# Mutational analysis of a minibinder against a DinB family protein

The target was a DinB family protein from an Anaerolineales bacterium, represented by this sequence: MTRRAMLLDALAATPADVGLLLRRLPAAAAGVRPAADVWSVADVLCHLAVTEGLYRARLQRVVGEERPFLPYIHPDAAGHEAERPLAELIADFAEARAETLVFLRELPPGAWQRRAVHETLGETTFRYLVQGLVDHDTAHLSQLAALLQRRRAAGEGEGG

The starting binder had 63 residues: VSFDDLLMMLIELREALFKRLDEGDEDAAEELWEMAIKVREKLFRRAASGDDDDDDDDDDAAD

The predicted pose of the binder on its target:
């Protein structure tokens, strides 16, 4: 019960935590990739929104099937080719997360103990899969923070 | 403590919290969770009042 409440609290907080991180980021900076192999803020936000649906579908399978096999999720960087406002990207993720939270909060407590077989983790439970989503959120919060730090190091602090 | 420092602390608290849960240390996890709530509340309060600009040397307005 306490563990479930902490997981749900963390999932619910992530969109607001993203908003706090990005509060001072100019909209024009959201699409800037610091290097060819480094995601922009917009890339991370698009990834979060797209993968949320994939994670939710996976969790729905665990509720609806007995011990389903869960293949590895292959993320796509959606939205790369279209200019989108930063606020829209944040809102898209927040909406996708809200759908996941509606689903999670409607479940009976017993659903959280349901089992699955994950391609890389092996034997797992619904609860551990939800913690995987929380860990995914935290990794991307760190990634966003690193992007912001990198921007500050390269930014207007120079005399020119 | 700068706004950016609090944000990094929040991220670290989130990570540490669930690491303790994985280790079965629920008491430590609950303490970290309570700290994360307090840090987040401070961040929201500072953001709402406009006290979230780390470009200056110090966030304190009073000298």
């Amino acid at each position: 019960m306490t563990r479930r409440a902490m997981l749900l609290d963390a999932l619910a907080a992530t969109p607001a935590d993203v908003g706090l991180l990005l509060r001072r980021l100019p909209a024009a900076a959201a699409g800037v990739r610091p290097a060819a192999d480094v995601w922009s803020v917009a890339d991370v936000l698009c990834h979060l929104a797209v993968t949320e649906g994939l994670y939710r579908a996976r969790l729905q399978r665990v509720v609806g099937e007995e011990r389903p096999f869960l293949p590895y999720i292959h993320p796509d960087a959606a939205g790369h080719e279209a200019e989108r406002p930063l606020a829209e990207l944040i809102a898209d993720f927040a909406e996708a997360r809200a759908e996941t939270l509606v689903f999670l909060r409607e479940l009976p407590p017993g659903a959280w103990q349901r089992r699955a077989v994950h391609e890389t983790l092996g034997e797992t439970t619904f609860r551990y899969l939800v913690q995987g989503l929380v860990d995914h959120d935290t990794a991307h919060l760190s990634q966003l923070a690193a992007l912001l730090q990198r921007r500050r190091a390269a930014g207007e602090g120079e005399g020119g | 403590v700068s706004f950016d420092d609090l944000l990094m602390m929040l991220i670290e608290l989130r990570e540490a919290l669930f690491k303790r849960l994985d280790e079965g240390d629920e008491d430590a996890a609950e303490e970290l969770w309570e700290m994360a709530i307090k840090v987040r509340e401070k961040l929201f309060r500072r953001a709402a009042s406009g006290d979230d600009d780390d470009d200056d040397d110090d966030d304190d307005a009073a000298d």

The site was largely helical, with nonpolar surfaces around target M6, L20 and V134 lying among charged residues such as D9 and D17. The binder covered it with two helices and an acidic tail. All structures and mutational effects were inferred by computation, not measured. Each trial was compared with its parent, the best design up to that point.

## Trial 1: L7→G

Binder L7, in the first helix, rested against target L20 and L21 and was changed to glycine. What followed was a predicted impairment of binding. The variant could not be placed reliably, perhaps because glycine removed hydrophobic contact and loosened the helix.

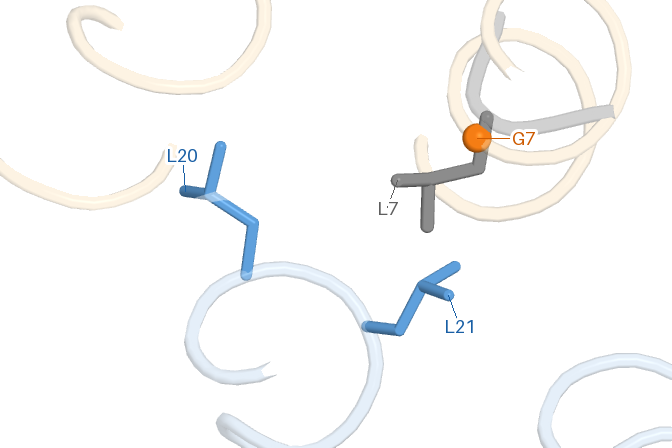
L7→G beside target L20 and L21, with the old side chain gray, the new residue orange and target residues blue. Throughout, dashed lines are the polar contacts of just the one model drawn; the description keeps to bonds found in a majority of the models.

## Trial 2: D4→E

Binder D4, early in the first helix, formed a salt bridge with target R152. Were it lengthened to glutamate, the prediction indicated, binding would weaken. The bridge survived and contacts appeared elsewhere, but binder L7 lost target L20, and binder I11 lost target L21 and S142. The longer side chain may have displaced this hydrophobic face.

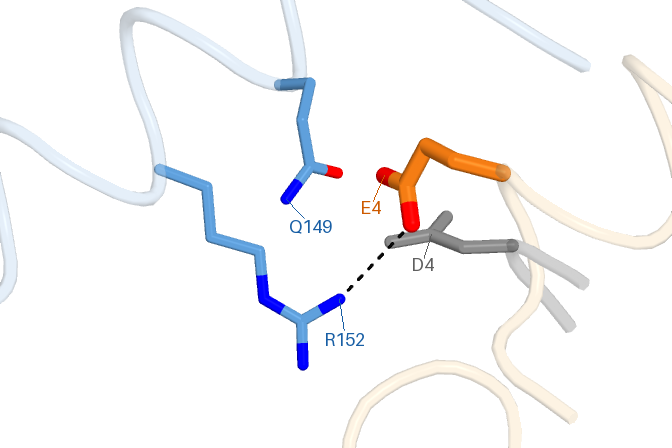
D4→E beside target Q149 and R152.

## Trial 3: W33→H + E41→S

In the second helix, binder W33 lay against target M6 and hydrogen-bonded to target D9, while binder E41 had no stable partner. The histidine and serine variant was expected to bind far more strongly, and it became the parent. H33 kept the hydrogen bond and the M6 contact and also reached target M1, whereas S41 remained unengaged. A smaller polar ring may have fitted better, although neither mutation was tested alone.

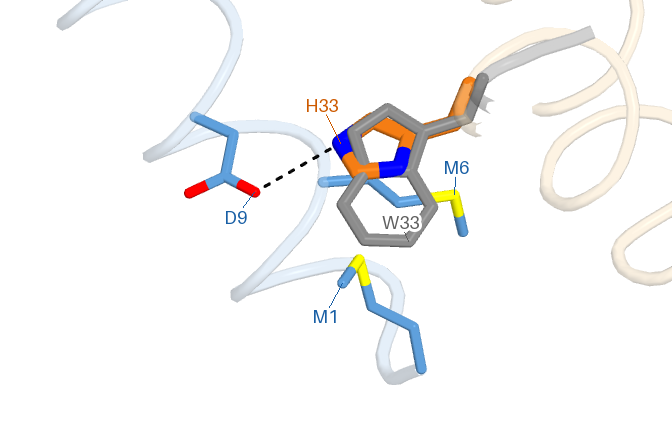
W33→H beside target M1, M6 and D9.

## Trial 4: R14→N + E26→D

Binder R14, in the first helix, paired with target D17, touched L141, and hydrogen-bonded to T14, T138 and the A10 backbone. Binder E26, in the second, paired with target R3. Changing them to asparagine and aspartate brought a large predicted impairment. D26 retained its salt bridge, but N14 only grazed target D17, T138 and L141, making the loss of arginine the likelier cause.

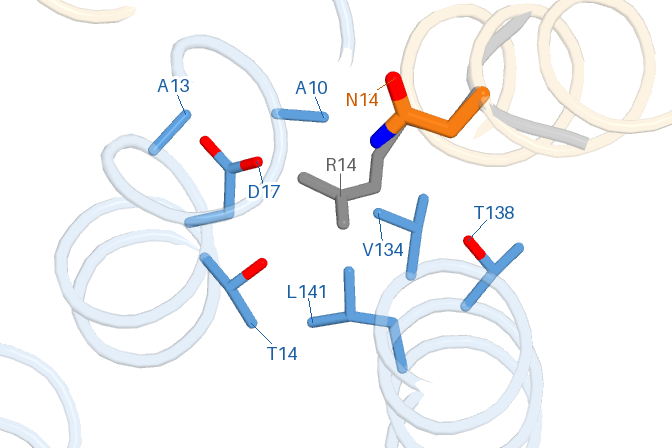
R14→N among target A10, T14, D17, T138 and L141.

## Trial 5: D4→S + F18→R

Binder D4 paired with target R23 and R152, while binder F18, further along the first helix, contacted target L7, Q131 and V134. With serine and arginine in their places, the modelled result was weaker binding. S4 made no lasting contact, and R18 formed a salt bridge with target D135. That bridge apparently did not repay the combined losses.

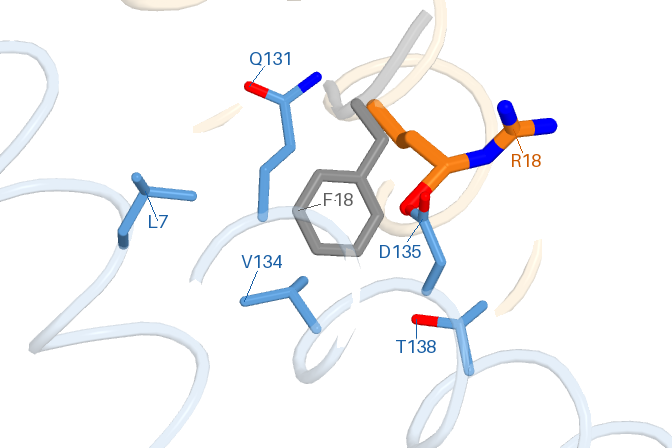
F18→R among target L7, Q131, V134 and D135.

## Trial 6: R14→Y

Tyrosine replaced binder R14, the hub of the polar network with target T14, D17 and T138. The variant was predicted to bind far more weakly than the parent. Its placement was uncertain, but a neutral ring presumably could not reproduce arginine's charge and multiple hydrogen bonds.

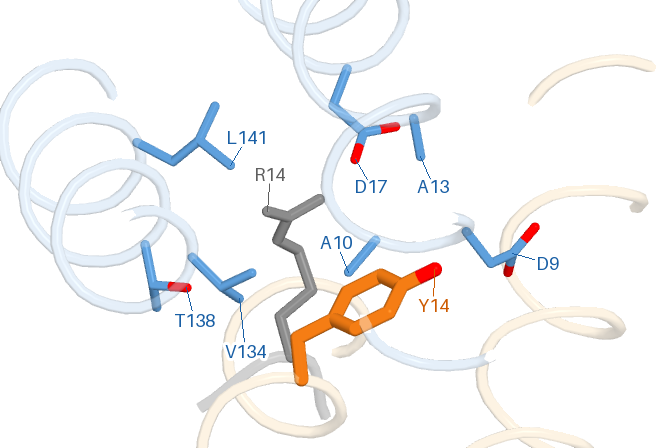
R14→Y among target A10, D17, T138 and L141.

## Trial 7: L7→Y + R40→D

Binder L7, against target L20 and L21, became tyrosine. Binder R40, which reached from the second helix across target A13 to pair with D17, became aspartate. A severe impairment of computed binding followed, and no dependable arrangement emerged. Repulsion from target D17 and crowding by tyrosine were both plausible causes.

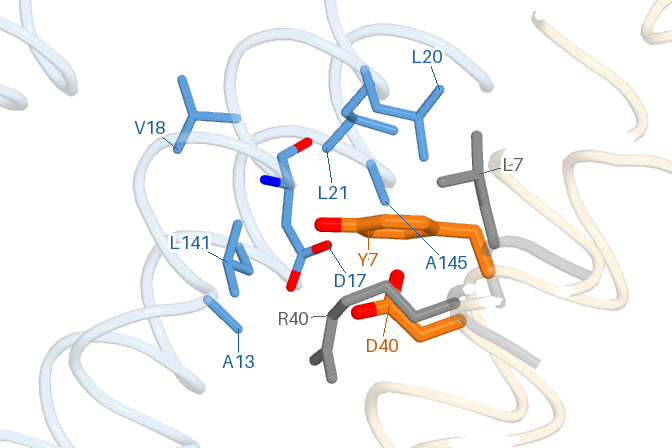
L7→Y + R40→D near target A13, D17, L20 and L21.

## Trial 8: D53→K

Binder D53, in the tail, touched target R24. Were it to become lysine, predicted binding would stay about the same, and the mutation was not retained. K53 still touched that arginine, suggesting that charge mattered little at this position.

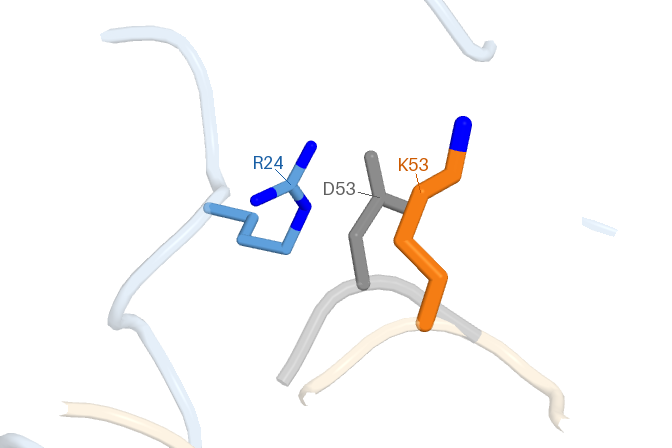
D53→K beside target R24.

## Trial 9: H33→V

Binder H33 contacted target M1 and M6 and hydrogen-bonded to D9. The valine variant was expected to show much weaker binding than the parent. V33 still met both methionines but lost the hydrogen bond, and contacts with target A16, Q131 and V134 lapsed elsewhere. The bond to D9, which tryptophan had also supplied, was probably important.

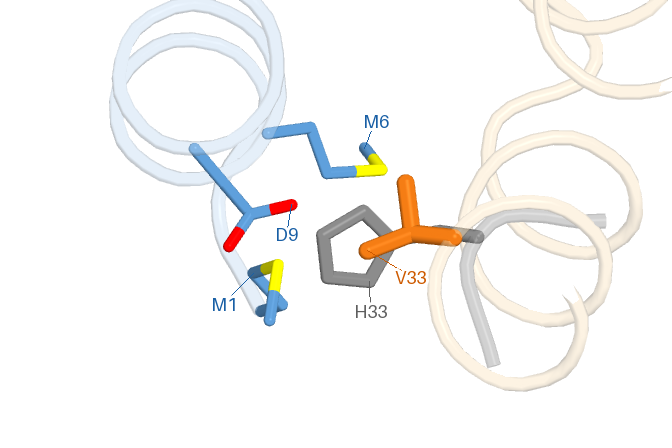
H33→V beside target M1, M6 and D9.

## Trial 10: A29→V

Binder A29, in the second helix, only brushed target M6 and was enlarged to valine. Predicted binding fell sharply. V29 made fuller contact with that methionine, but binder R14 lost its bond to the target A10 backbone, and binder D52 lost contacts with target R23. The branched side chain may have wedged the binder out of position.

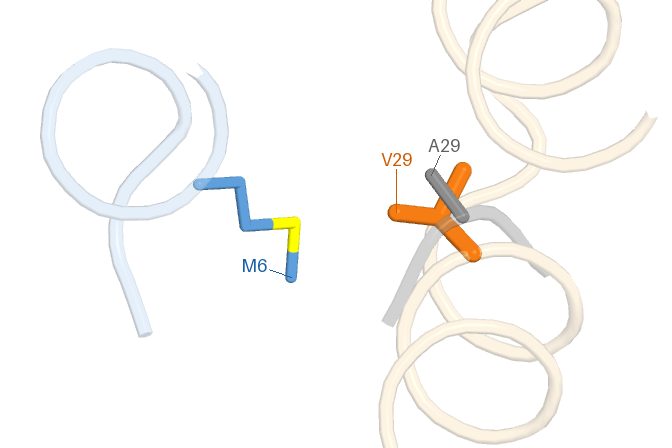
A29→V beside target M6.

## Trial 11: D22→N

Binder D22, late in the first helix, hydrogen-bonded to target Q131. Taking on asparagine would, by the prediction, reduce binding. N22 kept the bond, although binder F18 lost target V134 and binder R14 lost its bond to target A10. The negative charge may have helped, given the nearby target R3.

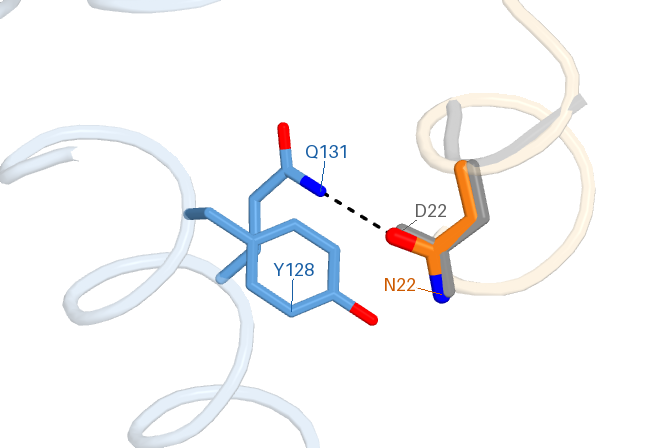
D22→N beside target Y128 and Q131.

## Trial 12: L17→I + L43→H

Binder L17, in the first helix, scarcely reached target M6, and binder L43, in the second, lay against target L20. The isoleucine and histidine variant was predicted to bind on par with the parent and was not kept. Both contacts persisted as salt bridges formed and a hydrogen bond broke elsewhere, suggesting some tolerance at these positions.

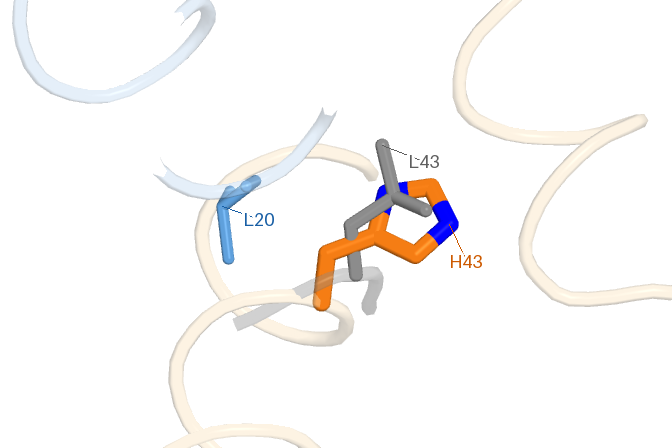
L43→H beside target L20.

## Trial 13: R40→K

Binder R40, the partner of target A13 and D17, was changed to lysine. What followed was a large predicted impairment, with no reliable model of the complex. Positive charge alone seemed insufficient, perhaps because lysine lacks arginine's reach and forked hydrogen-bonding head.

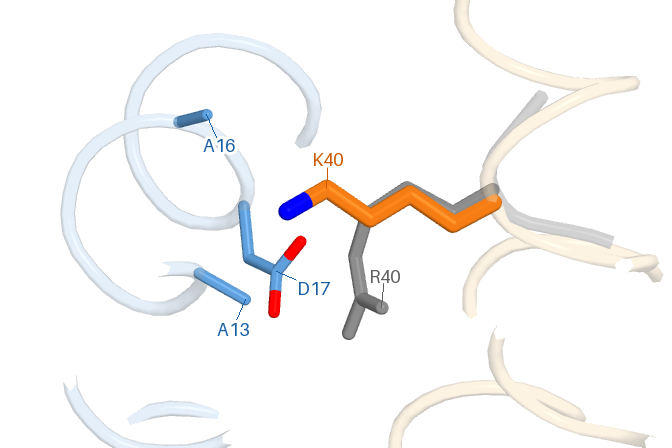
R40→K beside target A13, A16 and D17.

## Trial 14: R40→N

The same binder arginine, bridging to target D17, was replaced by asparagine. The computed result was much weaker binding. The complex could not be modelled with confidence, but a short, neutral amide was unlikely to replace the salt bridge.

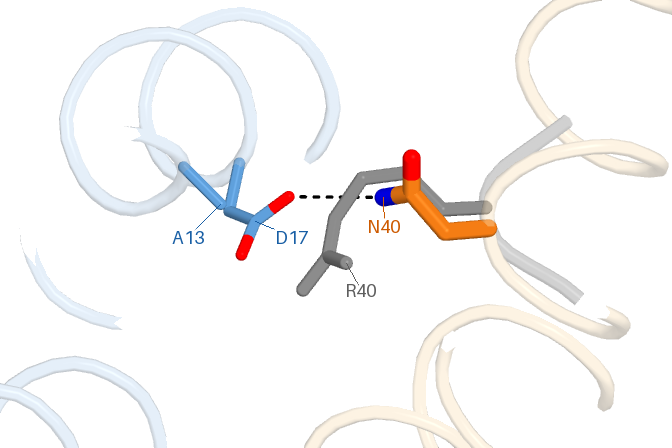
R40→N beside target A13 and D17.

## Trial 15: F18→K

Binder F18 sat against target L7, Q131 and V134. Its lysine variant was expected to bind far more weakly than the parent. K18 touched target Q131 and D135, abandoning target L7 and V134 as arginine had done. This patch appeared to prefer a nonpolar partner.

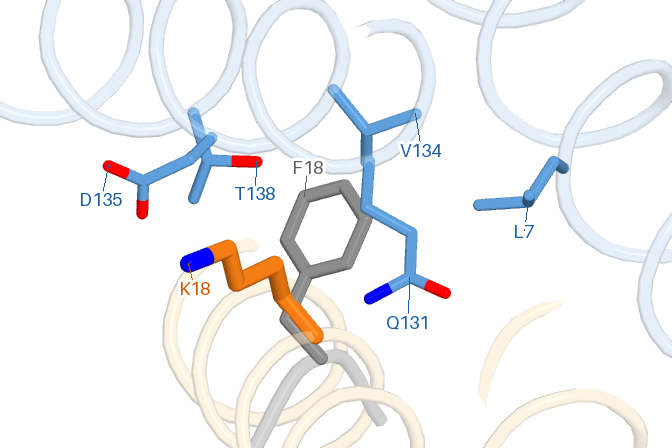
F18→K among target L7, Q131, V134 and D135.

## Trial 16: F44→I

Binder F44, late in the second helix, contacted target A16 and L20 and was changed to isoleucine. A predicted enhancement of binding followed, and the variant became the parent. I44 retained only L20, and the tail lost some contact with target R23 and R24. The contacts did not explain the gain.

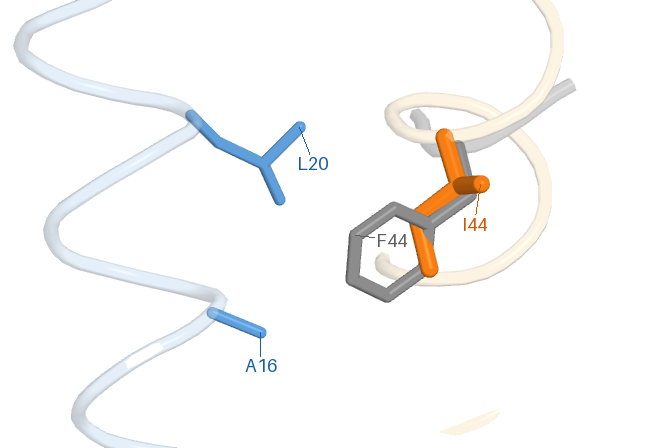
F44→I beside target A16 and L20.

## Trial 17: R40→N

In the new parent, binder R40 still crossed target A13 to pair with D17. Were it to become asparagine here, predicted binding would again drop steeply. No trustworthy placement emerged, suggesting that I44 had not relieved the dependence on arginine.

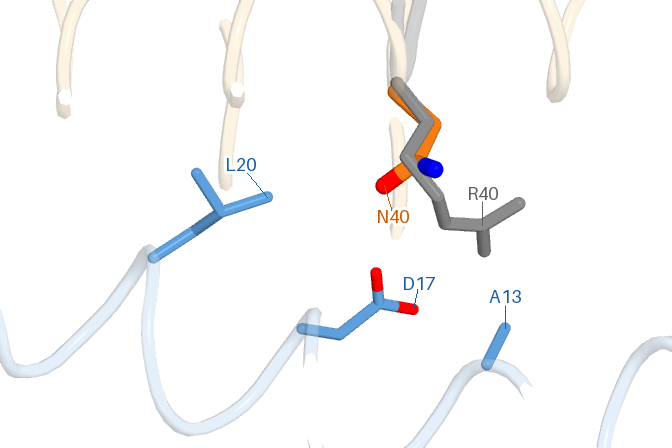
R40→N, superimposed on the earlier design's pose, beside target A13, D17 and L20.

## The resulting design and the target's preferences

The best design carried W33→H + E41→S + F44→I: VSFDDLLMMLIELREALFKRLDEGDEDAAEELHEMAIKVRSKLIRRAASGDDDDDDDDDDAAD

Its interface was modelled with confidence, and its predicted binding was far better than that of the starting binder.

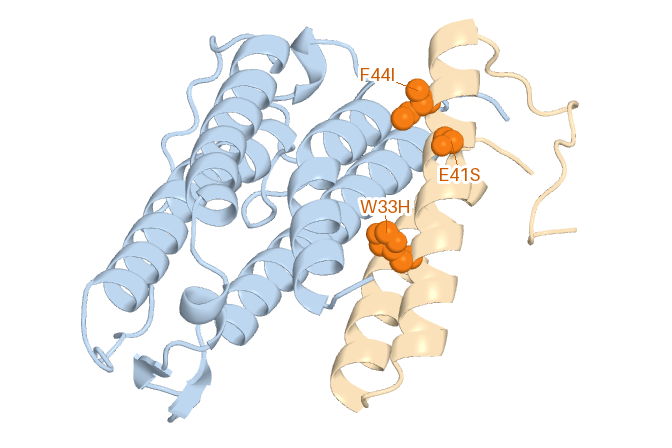
The final complex, with the target pale blue, the binder pale orange and the mutated side chains shown as orange spheres.

The predictions favored arginines at binder positions 14 and 40, both engaging target D17. Around them, they favored hydrophobic side chains: leucine at 7 against target L20 and L21, phenylalanine at 18 against target L7 and V134, and isoleucine over phenylalanine at 44. Histidine at 33, introduced with serine at 41, offered a hydrogen bond to target D9, while aspartate was preferred at 4 and 22 and alanine at 29.

Binder positions 17, 43 and 53 tolerated the mutations tried. The predictions argued against replacing either arginine (even with lysine at 40), placing glycine at 7 or positive charge at 18, and putting valine at 29 or 33.